# Mutating a minibinder against an Actinoplanes VHL beta domain protein

The target is the von Hippel-Lindau disease tumour suppressor beta domain-containing protein from Actinoplanes.

Target sequence: MNMLARAATAAVGVIAGTAFGACPASATIEPPRDPVPYLLVGVHRKLCGALSSQQIDQTEILLSVANRSRKPAILYWHNTSGGRESGRLIPANGTANYTTYRGHVWEVASGDGTCLSQYVIADDSTRSHIGLS

Starting minibinder: VSLSDEDEDELELYAKMMAVMRSLTRNGPQPVTPEIRRAAREAYRRGGFEGVKEAMLEEARRNGWKDLSPEEVEAWYRSVLEERRAR

The two are predicted to dock like this:
């Protein structure tokens, strides 16, 4: 009895039964979405603003940034006056590594320069990561 | 020198990217100044779009950008162009 019930491939057919065109009609017209965080380690996410890097101590923190999105992202460091410095393009599927410090502020922007989010290296971080998708 | 409409659009897009390289603001697309537009046109006159890409790399270096390569500029251009087409 159970073998006939198991042989009821109806559950498997559910996947096939949704024989959808799947593809959005406008997929080639729609731009890729802006990079958004999916994994954050040792950072606090902040709203875009003129946040200043305020170094808490001399502990060197390795910051890794992985861009798993389909769009380039720009990474900025904020100086002690809250100004952007030293842009770096992180291409789609790219990664970057920086030595930073607790209390430093890093900004992720879209390719047109629009701020998407900002991150403060946590006071107790030993290693930090920003994963984008 | 006379540019086609397509070349004018391409040159303007590169000028917008140069404006991003100078960016000190966090609001939307960065304004293209007459100075940036003139710089892009002058670079084009000297070396076509290859000259414009070289000028962009120089602009990036002057503004403290790190490790920007010609290949990354091209990928960046394509991404911005696709965004513009979708609007």
């Amino acid at each position: 009895m159970n073998m006939l019930a198991r042989a009821a491939t109806a559950a498997v057919g559910v996947i096939a039964g949704t024989a959808f065109g799947a593809c959005p009609a406008s997929a080639t017209i729609e731009p890729p979405r802006d990079p958004v965080p999916y994994l954050l380690v040792g950072v606090h996410r902040k709203l875009c603003g003129a946040l200043s890097s305020q170094q808490i101590d001399q502990t060197e923190i390795l910051l890794s940034v992985a861009n798993r999105s389909r769009k380039p992202a720009i990474l900025y460091w904020h100086n002690t006056s809250g100004g952007r410095e030293s842009g770096r393009l992180i291409p789609a599927n790219g990664t970057a590594n920086y030595t930073t410090y607790r209390g430093h502020v890093w900004e992720v922007a879209s390719g047109d320069g629009t701020c998407l989010s900002q991150y403060v290296i946590a006071d107790d971080s030993t290693r930090s990561h920003i994963g984008l998708s | 020198v006379s540019l086609s409409d397509e070349d004018e659009d391409e040159l303007e897009l590169y000028a917008k990217m140069m404006a991003v390289m100078r960016s000190l603001t966090r609001n939307g697309p960065q304004p293209v100044t007459p100075e940036i537009r003139r710089a892009a046109r002058e670079a084009y006159r000297r070396g076509g779009f290859e000259g414009v890409k070289e000028a962009m790399l120089e602009e990036a270096r002057r503004n403290g950008w790190k490790d920007l390569s010609p290949e990354e500029v091209e990928a960046w251009y394509r991404s911005v162009l696709e965004e513009r087409r979708a609007r």

All structures and changes in binding here are computed predictions, not measurements.

## 1. W65N

W65N, in a binder loop, is predicted to strongly disfavor binding. Trp65 lies against the target's Ile74, Tyr76, Gly87 and Arg88, whereas the Asn variant has no reliable placement. In this background, a small amide probably cannot replace the indole's broad packing, so the starting design stands.

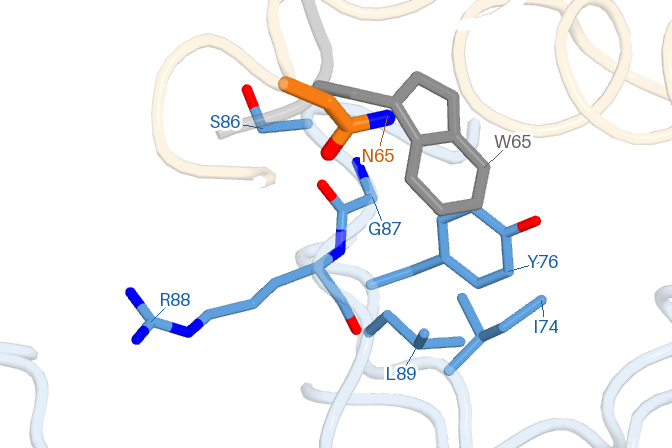
W65N overlaid on the earlier pose, with the old side chain gray, the new one orange and target residues, including Ile74, Tyr76 and Arg88, blue. Each close-up shows one of several predicted models, with close polar atoms joined by dashes; the text follows the consensus of the predictions, so the two can differ.

## 2. M21Q

Under M21Q, predicted binding is worse. Met21, in the binder's first helix, has no steady contact with the target, and the variant's pose is uncertain, so the contacts don't explain the loss.

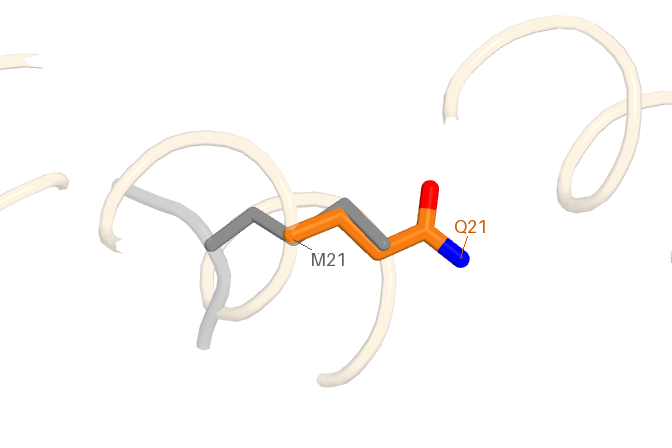
M21Q, with no target residue near enough to draw.

## 3. V20T/E83Y

If you make V20T/E83Y, expected binding drops sharply. The binder's Val20 rests on target Asp112, and its Glu83 forms a salt bridge with target Lys71. Thr adds polarity and Tyr removes a charge; either could be why the variant finds no convincing pose.

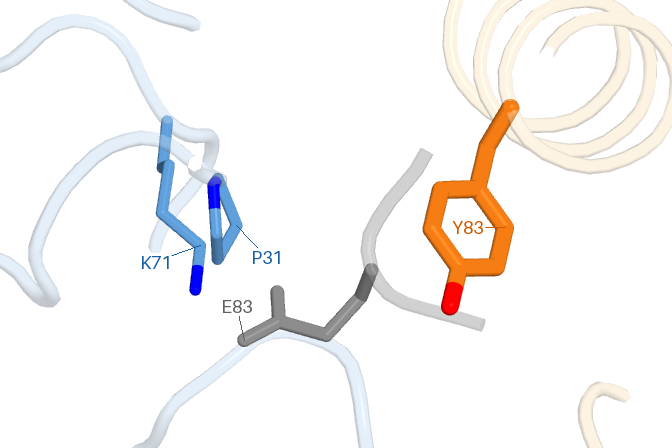
E83Y overlaid on the earlier pose, beside target Pro31 and Lys71.

## 4. P29R/W76Y

The P29R/W76Y variant looks, in the model, like a worse binder than the best design so far. The binder's Pro29 only grazes target Asp112 and Thr114, but Trp76, on helix 4, sits against target Ile74, Leu89 and Gly111. The variant cannot be placed with confidence. Tyr may cover that hydrophobic patch less fully, though losing proline could also loosen the loop.

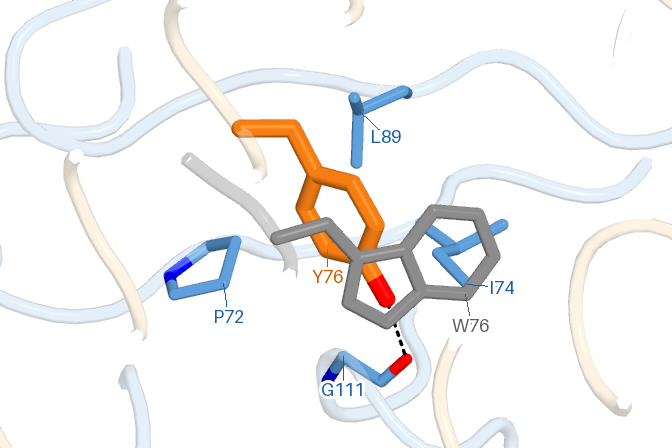
W76Y among target Pro72, Ile74, Leu89 and Gly111.

## 5. V20T/R26I

Once V20T/R26I is introduced, the binder is predicted to become much weaker. Its loop residue Arg26 forms a salt bridge with target Glu107 and hydrogen-bonds to His78 and the backbones of Gly49, Gly82 and Cys115. It also lies along target Arg84 despite their like charges. Ile offers no side-chain hydrogen bonds, a plausible reason that no clear pose emerges, but Thr20 may also disturb the packing on target Asp112.

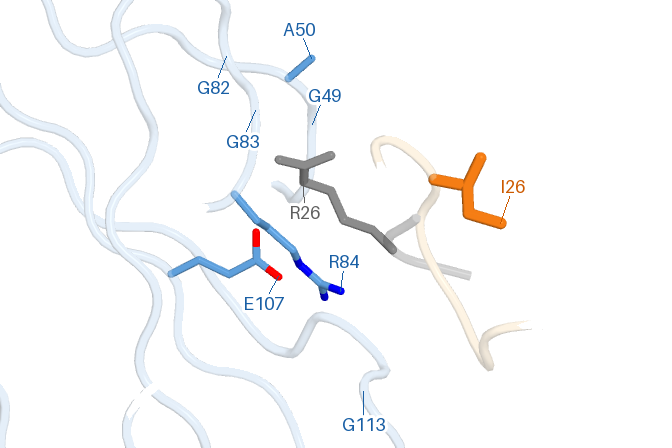
R26I overlaid on the earlier pose, near target Gly49, Gly82, Arg84 and Glu107.

## 6. D67I

The D67I variant is computed to bind far less strongly than the best design so far. The binder's Asp67 pairs with target Arg88 from a loop, and with Ile there the docking is uncertain. Trading that salt bridge for a branched hydrocarbon beside a charge is the likely cost.

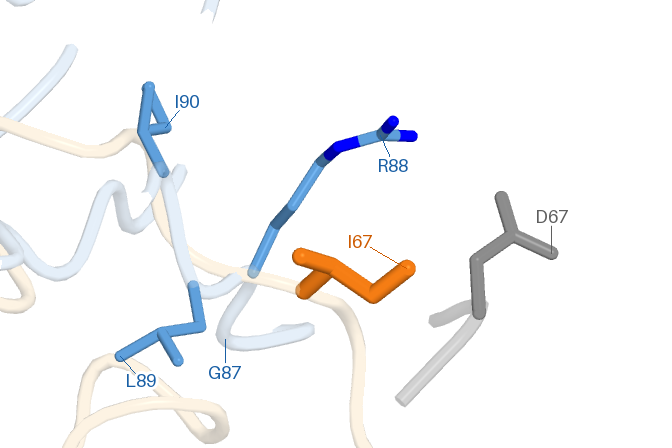
D67I overlaid on the earlier pose, near target Gly87, Arg88, Leu89 and Ile90.

## 7. R26H

R26H is expected to weigh heavily against binding. The variant has no dependable pose, and here binder position 26 is the only change. His is shorter than Arg and mostly neutral, so it probably cannot both reach the target's backbone carbonyls and pair with Glu107.

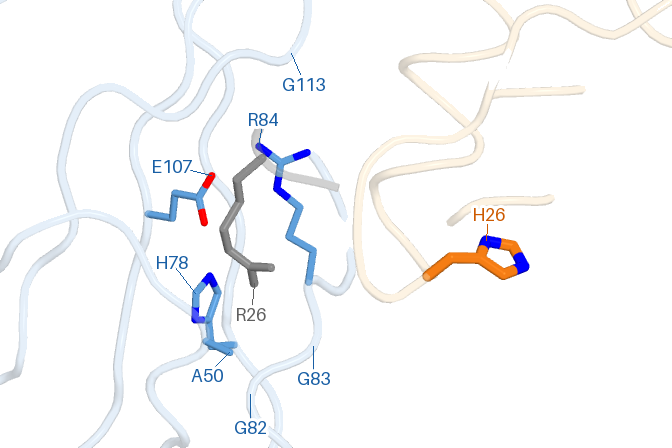
R26H overlaid on the earlier pose, near target His78, Gly82, Arg84 and Glu107.

## 8. R26E/E83Y

Under R26E/E83Y, modelled binding is far worse. No trustworthy pose results, but in the old one Glu26 would bring a negative charge toward target Glu107, and Tyr83 would forfeit the salt bridge to target Lys71. The two effects cannot be separated. The starting sequence remains the best design so far.

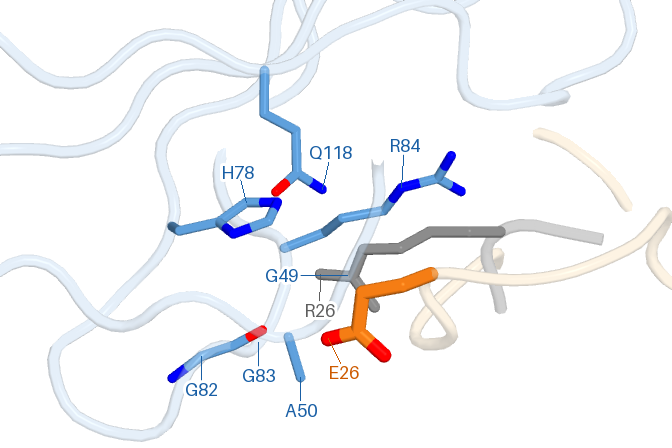
R26E overlaid on the earlier pose, near target Gly49, His78, Gly82 and Arg84.

## 9. E72D

If you make E72D, predicted binding goes up, and the mutation is carried forward. On the binder's helix 4, Glu and Asp alike only brush target Leu89 and Pro91. The charge is kept on a side chain one methylene shorter, while binder Trp65 loses its packing on target Tyr76. These contacts don't account for the gain.

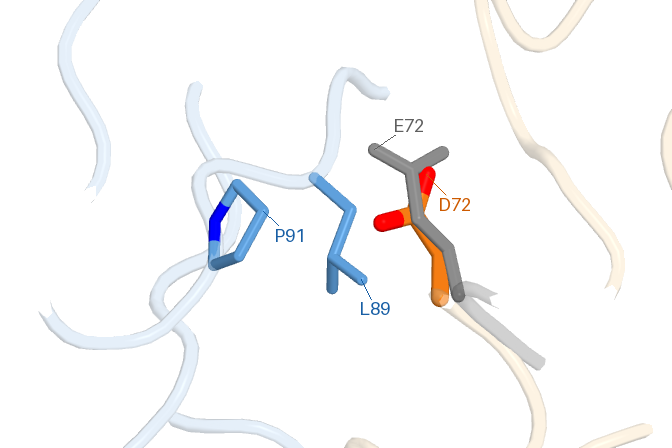
E72D beside target Leu89 and Pro91.

## 10. R26K

The R26K variant looks, by prediction, like a far worse binder than the E72D design. In that design, binder Arg26 lies against target Gly49 and Ala50 and hydrogen-bonds to the Gly82 backbone. Lys loses these contacts and settles on target Gly83, keeping the main-chain bond to Arg84. The binder's Pro29 and Lys66 also come away from target Asp112 and Ser86, respectively. Positive charge alone seems insufficient, which points to the reach and hydrogen-bonding geometry of the guanidinium.

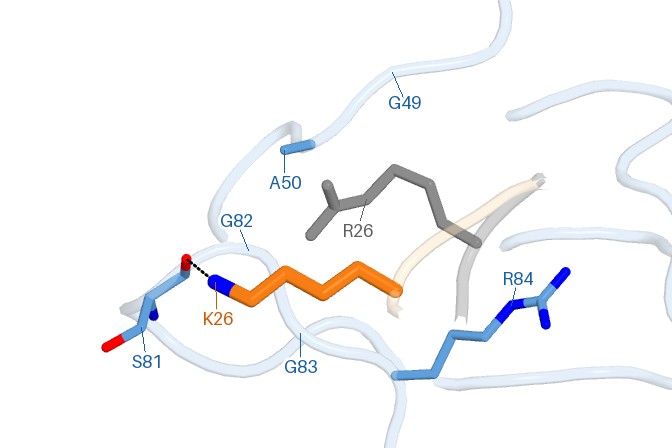
R26K among target Gly49, Ala50, Gly82, Gly83 and Arg84.

## 11. V20A/L24I

With V20A/L24I introduced, the binder is expected to become much weaker. Its Val20 leans on target Asp112, while Leu24 hardly reaches target Arg84, and the variant has no well-defined pose. Ala removes packing surface and the beta-branched Ile may reshape the loop, so either could be responsible.

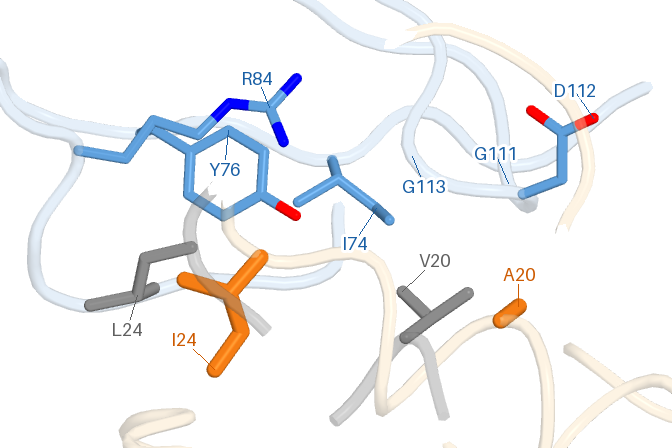
V20A/L24I near target Ile74, Tyr76, Arg84 and Asp112.

## 12. D72F

The D72F variant is predicted to bind much less strongly than the best design so far. Binder Asp72 skims target Leu89 and Pro91, and although both are hydrophobic, Phe yields no credible complex. Since Asp also outperforms Glu, the position may prefer a short, polar side chain.

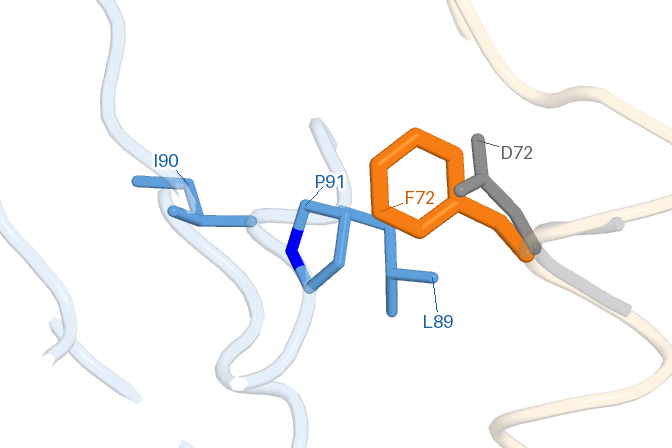
D72F overlaid on the earlier pose, beside target Leu89, Ile90 and Pro91.

## 13. R26E/K66L

R26E/K66L strongly disfavors binding in the model. Glu cannot donate the hydrogen bond that binder Arg26 gives to the backbone of target Gly82. Binder Lys66 lies along target Ser86 and Arg88 and pairs main chain to main chain with Gly87, a bond Leu could in principle keep. The pose is unresolved; earlier variants make Arg26 the natural suspect, but K66L is not tested alone.

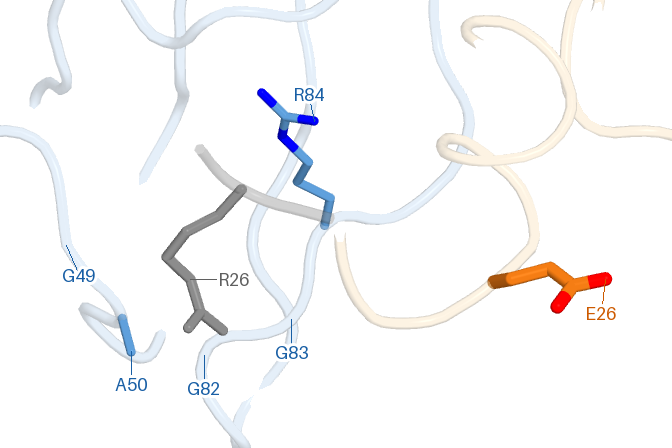
R26E overlaid on the earlier pose, near target Gly49, Ala50, Gly82 and Arg84.

## 14. S23G/W65N

Under S23G/W65N, predicted binding is better, and both mutations join E72D. Where binder Trp65 covers target Ile74 and Gly87, Asn65 rests against Arg88 and hydrogen-bonds to the Leu89 backbone. Binder residue 23 stays marginal, grazing target Tyr76 and now Glu85 too.

The packing shifts elsewhere as well. The binder's Leu68 and Asp72 gain contact with target Pro91, and its Trp76 with Pro72, while its Arg26, Pro29 and Lys66 leave target Gly49, Asp112 and Ser86, respectively. W65N alone fares very badly in the starting design, so context matters. Glycine's flexibility, Asp72 or both may allow an arrangement that suits the amide.

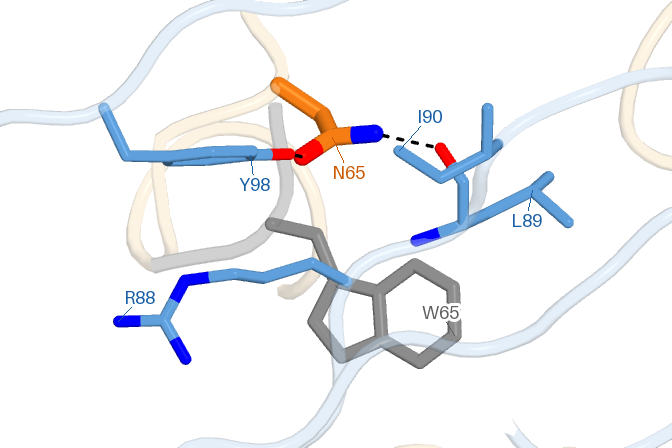
W65N with the old binder overlaid on the new pose, near target Arg88, Leu89, Ile90 and Tyr98.

## 15. M21Q

If you make M21Q in this binder, computed binding goes up, and the mutation is kept. Met and Gln both make a backbone hydrogen bond to target Gly87, a contact the starting design lacks. Elsewhere, the backbone of binder Gly28 gains a bond to target Arg84, and binder Ala86 leaves target Pro31. The changed surroundings may be why the result reverses that of variant 2, though no side-chain contact explains it.

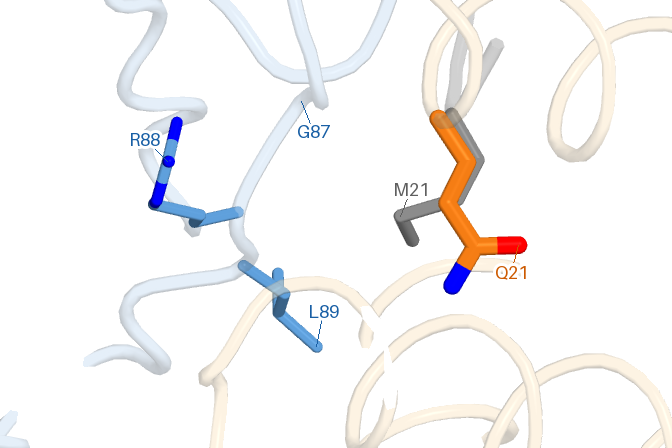
M21Q near target Gly87, Arg88 and Leu89.

## 16. E83Q

The E83Q variant looks, as modelled, about as good a binder as the best design so far. Binder Glu83 lies against target Lys71 in a salt bridge, whereas Gln hydrogen-bonds to target Asp112. One polar contact seems to compensate for the other, and Glu83 stays.

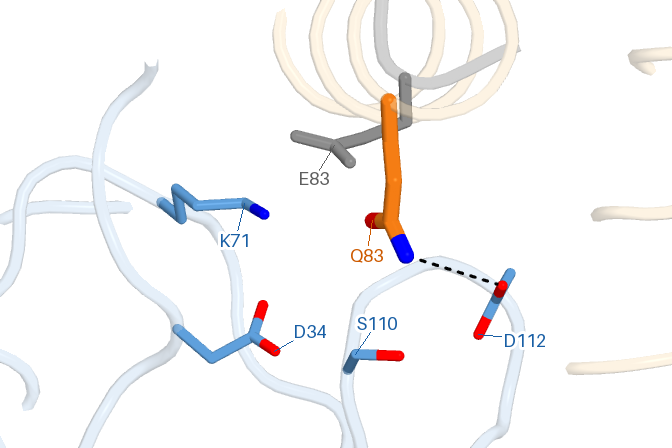
E83Q among target Asp34, Lys71, Ser110 and Asp112.

## 17. R22K

Once R22K is introduced, the binder is predicted to be neither appreciably tighter nor weaker. Arg22, on its first helix, only skirts target Glu85 and Ser86, and Lys skirts just Ser86. A swap that keeps the charge probably has little to disturb here, and Arg22 is retained.

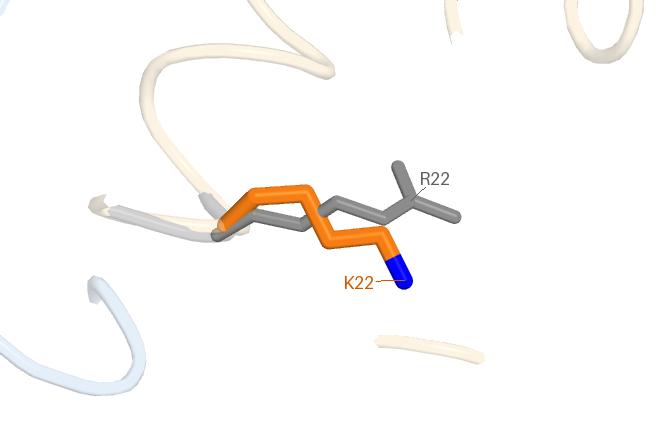
R22K, with no target residue near enough to draw.

## 18. G64P/L68Y

The G64P/L68Y variant is expected to bind far less strongly than the best design so far. Binder Gly64 just reaches target Tyr98, while Pro64 makes no stable contact. Binder Tyr68 meets target Leu89 and Pro91 as Leu does, but the overall pose changes. Proline may restrict the loop, or the larger ring may displace it; neither mutation is kept.

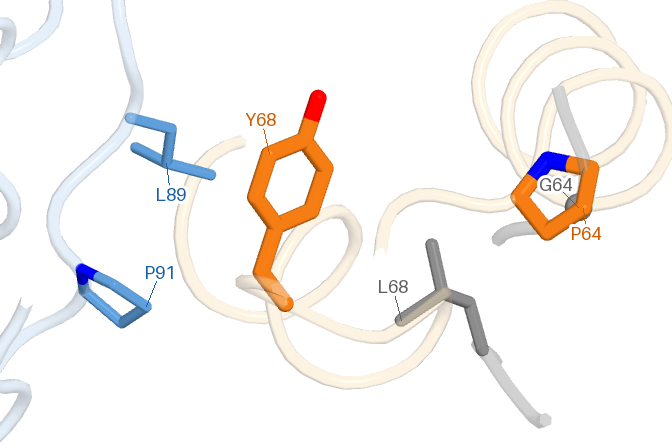
G64P/L68Y with the old binder overlaid on the new pose, near target Leu89 and Pro91.

## The final design and what the target wants

The best design overall is M21Q/S23G/W65N/E72D, which has a confidently modelled interface and is predicted to bind far better than the start.

Final sequence: VSLSDEDEDELELYAKMMAVQRGLTRNGPQPVTPEIRRAAREAYRRGGFEGVKEAMLEEARRNGNKDLSPEDVEAWYRSVLEERRAR

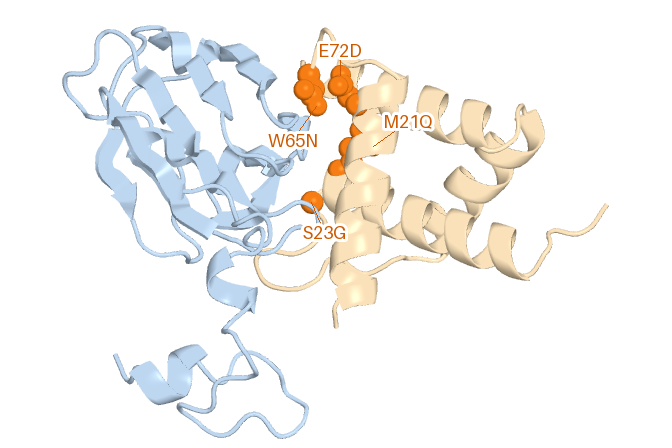
The final complex, with the target pale blue, the binder pale orange and the side chains that differ from the start as orange spheres.

The predictions favor a binder that combines hydrophobic packing with hydrogen bonds to the target's exposed backbone. The binder's large aromatic Trp76 covers target Pro72, Ile74, Leu89 and Gly111, its aliphatic Leu68 meets Leu89 and Pro91, and its Val20 sits on Ile74, Asp112 and Gly113. Variants that alter these binder residues all lose predicted binding, though each carries a second mutation.

Along the target backbone, the binder's Arg26 bonds to Ser81, the main chain of its Gln21 to Gly87, and its Asn65 to Leu89, with a further bond to target Tyr98. Arg at 26 is the clearest preference, since even Lys falls far short. Gln21 and Asn65 are favored only in the later backgrounds, so a mutation rejected once can merit another try after the interface shifts.

At the binder's rim, the predictions favor a short Asp at 72 and accept Glu or Gln at 83 and Arg or Lys at 22. They argue against replacing Arg26, putting Ile at 67 or Phe at 72, and combining Pro at 64 with Tyr at 68.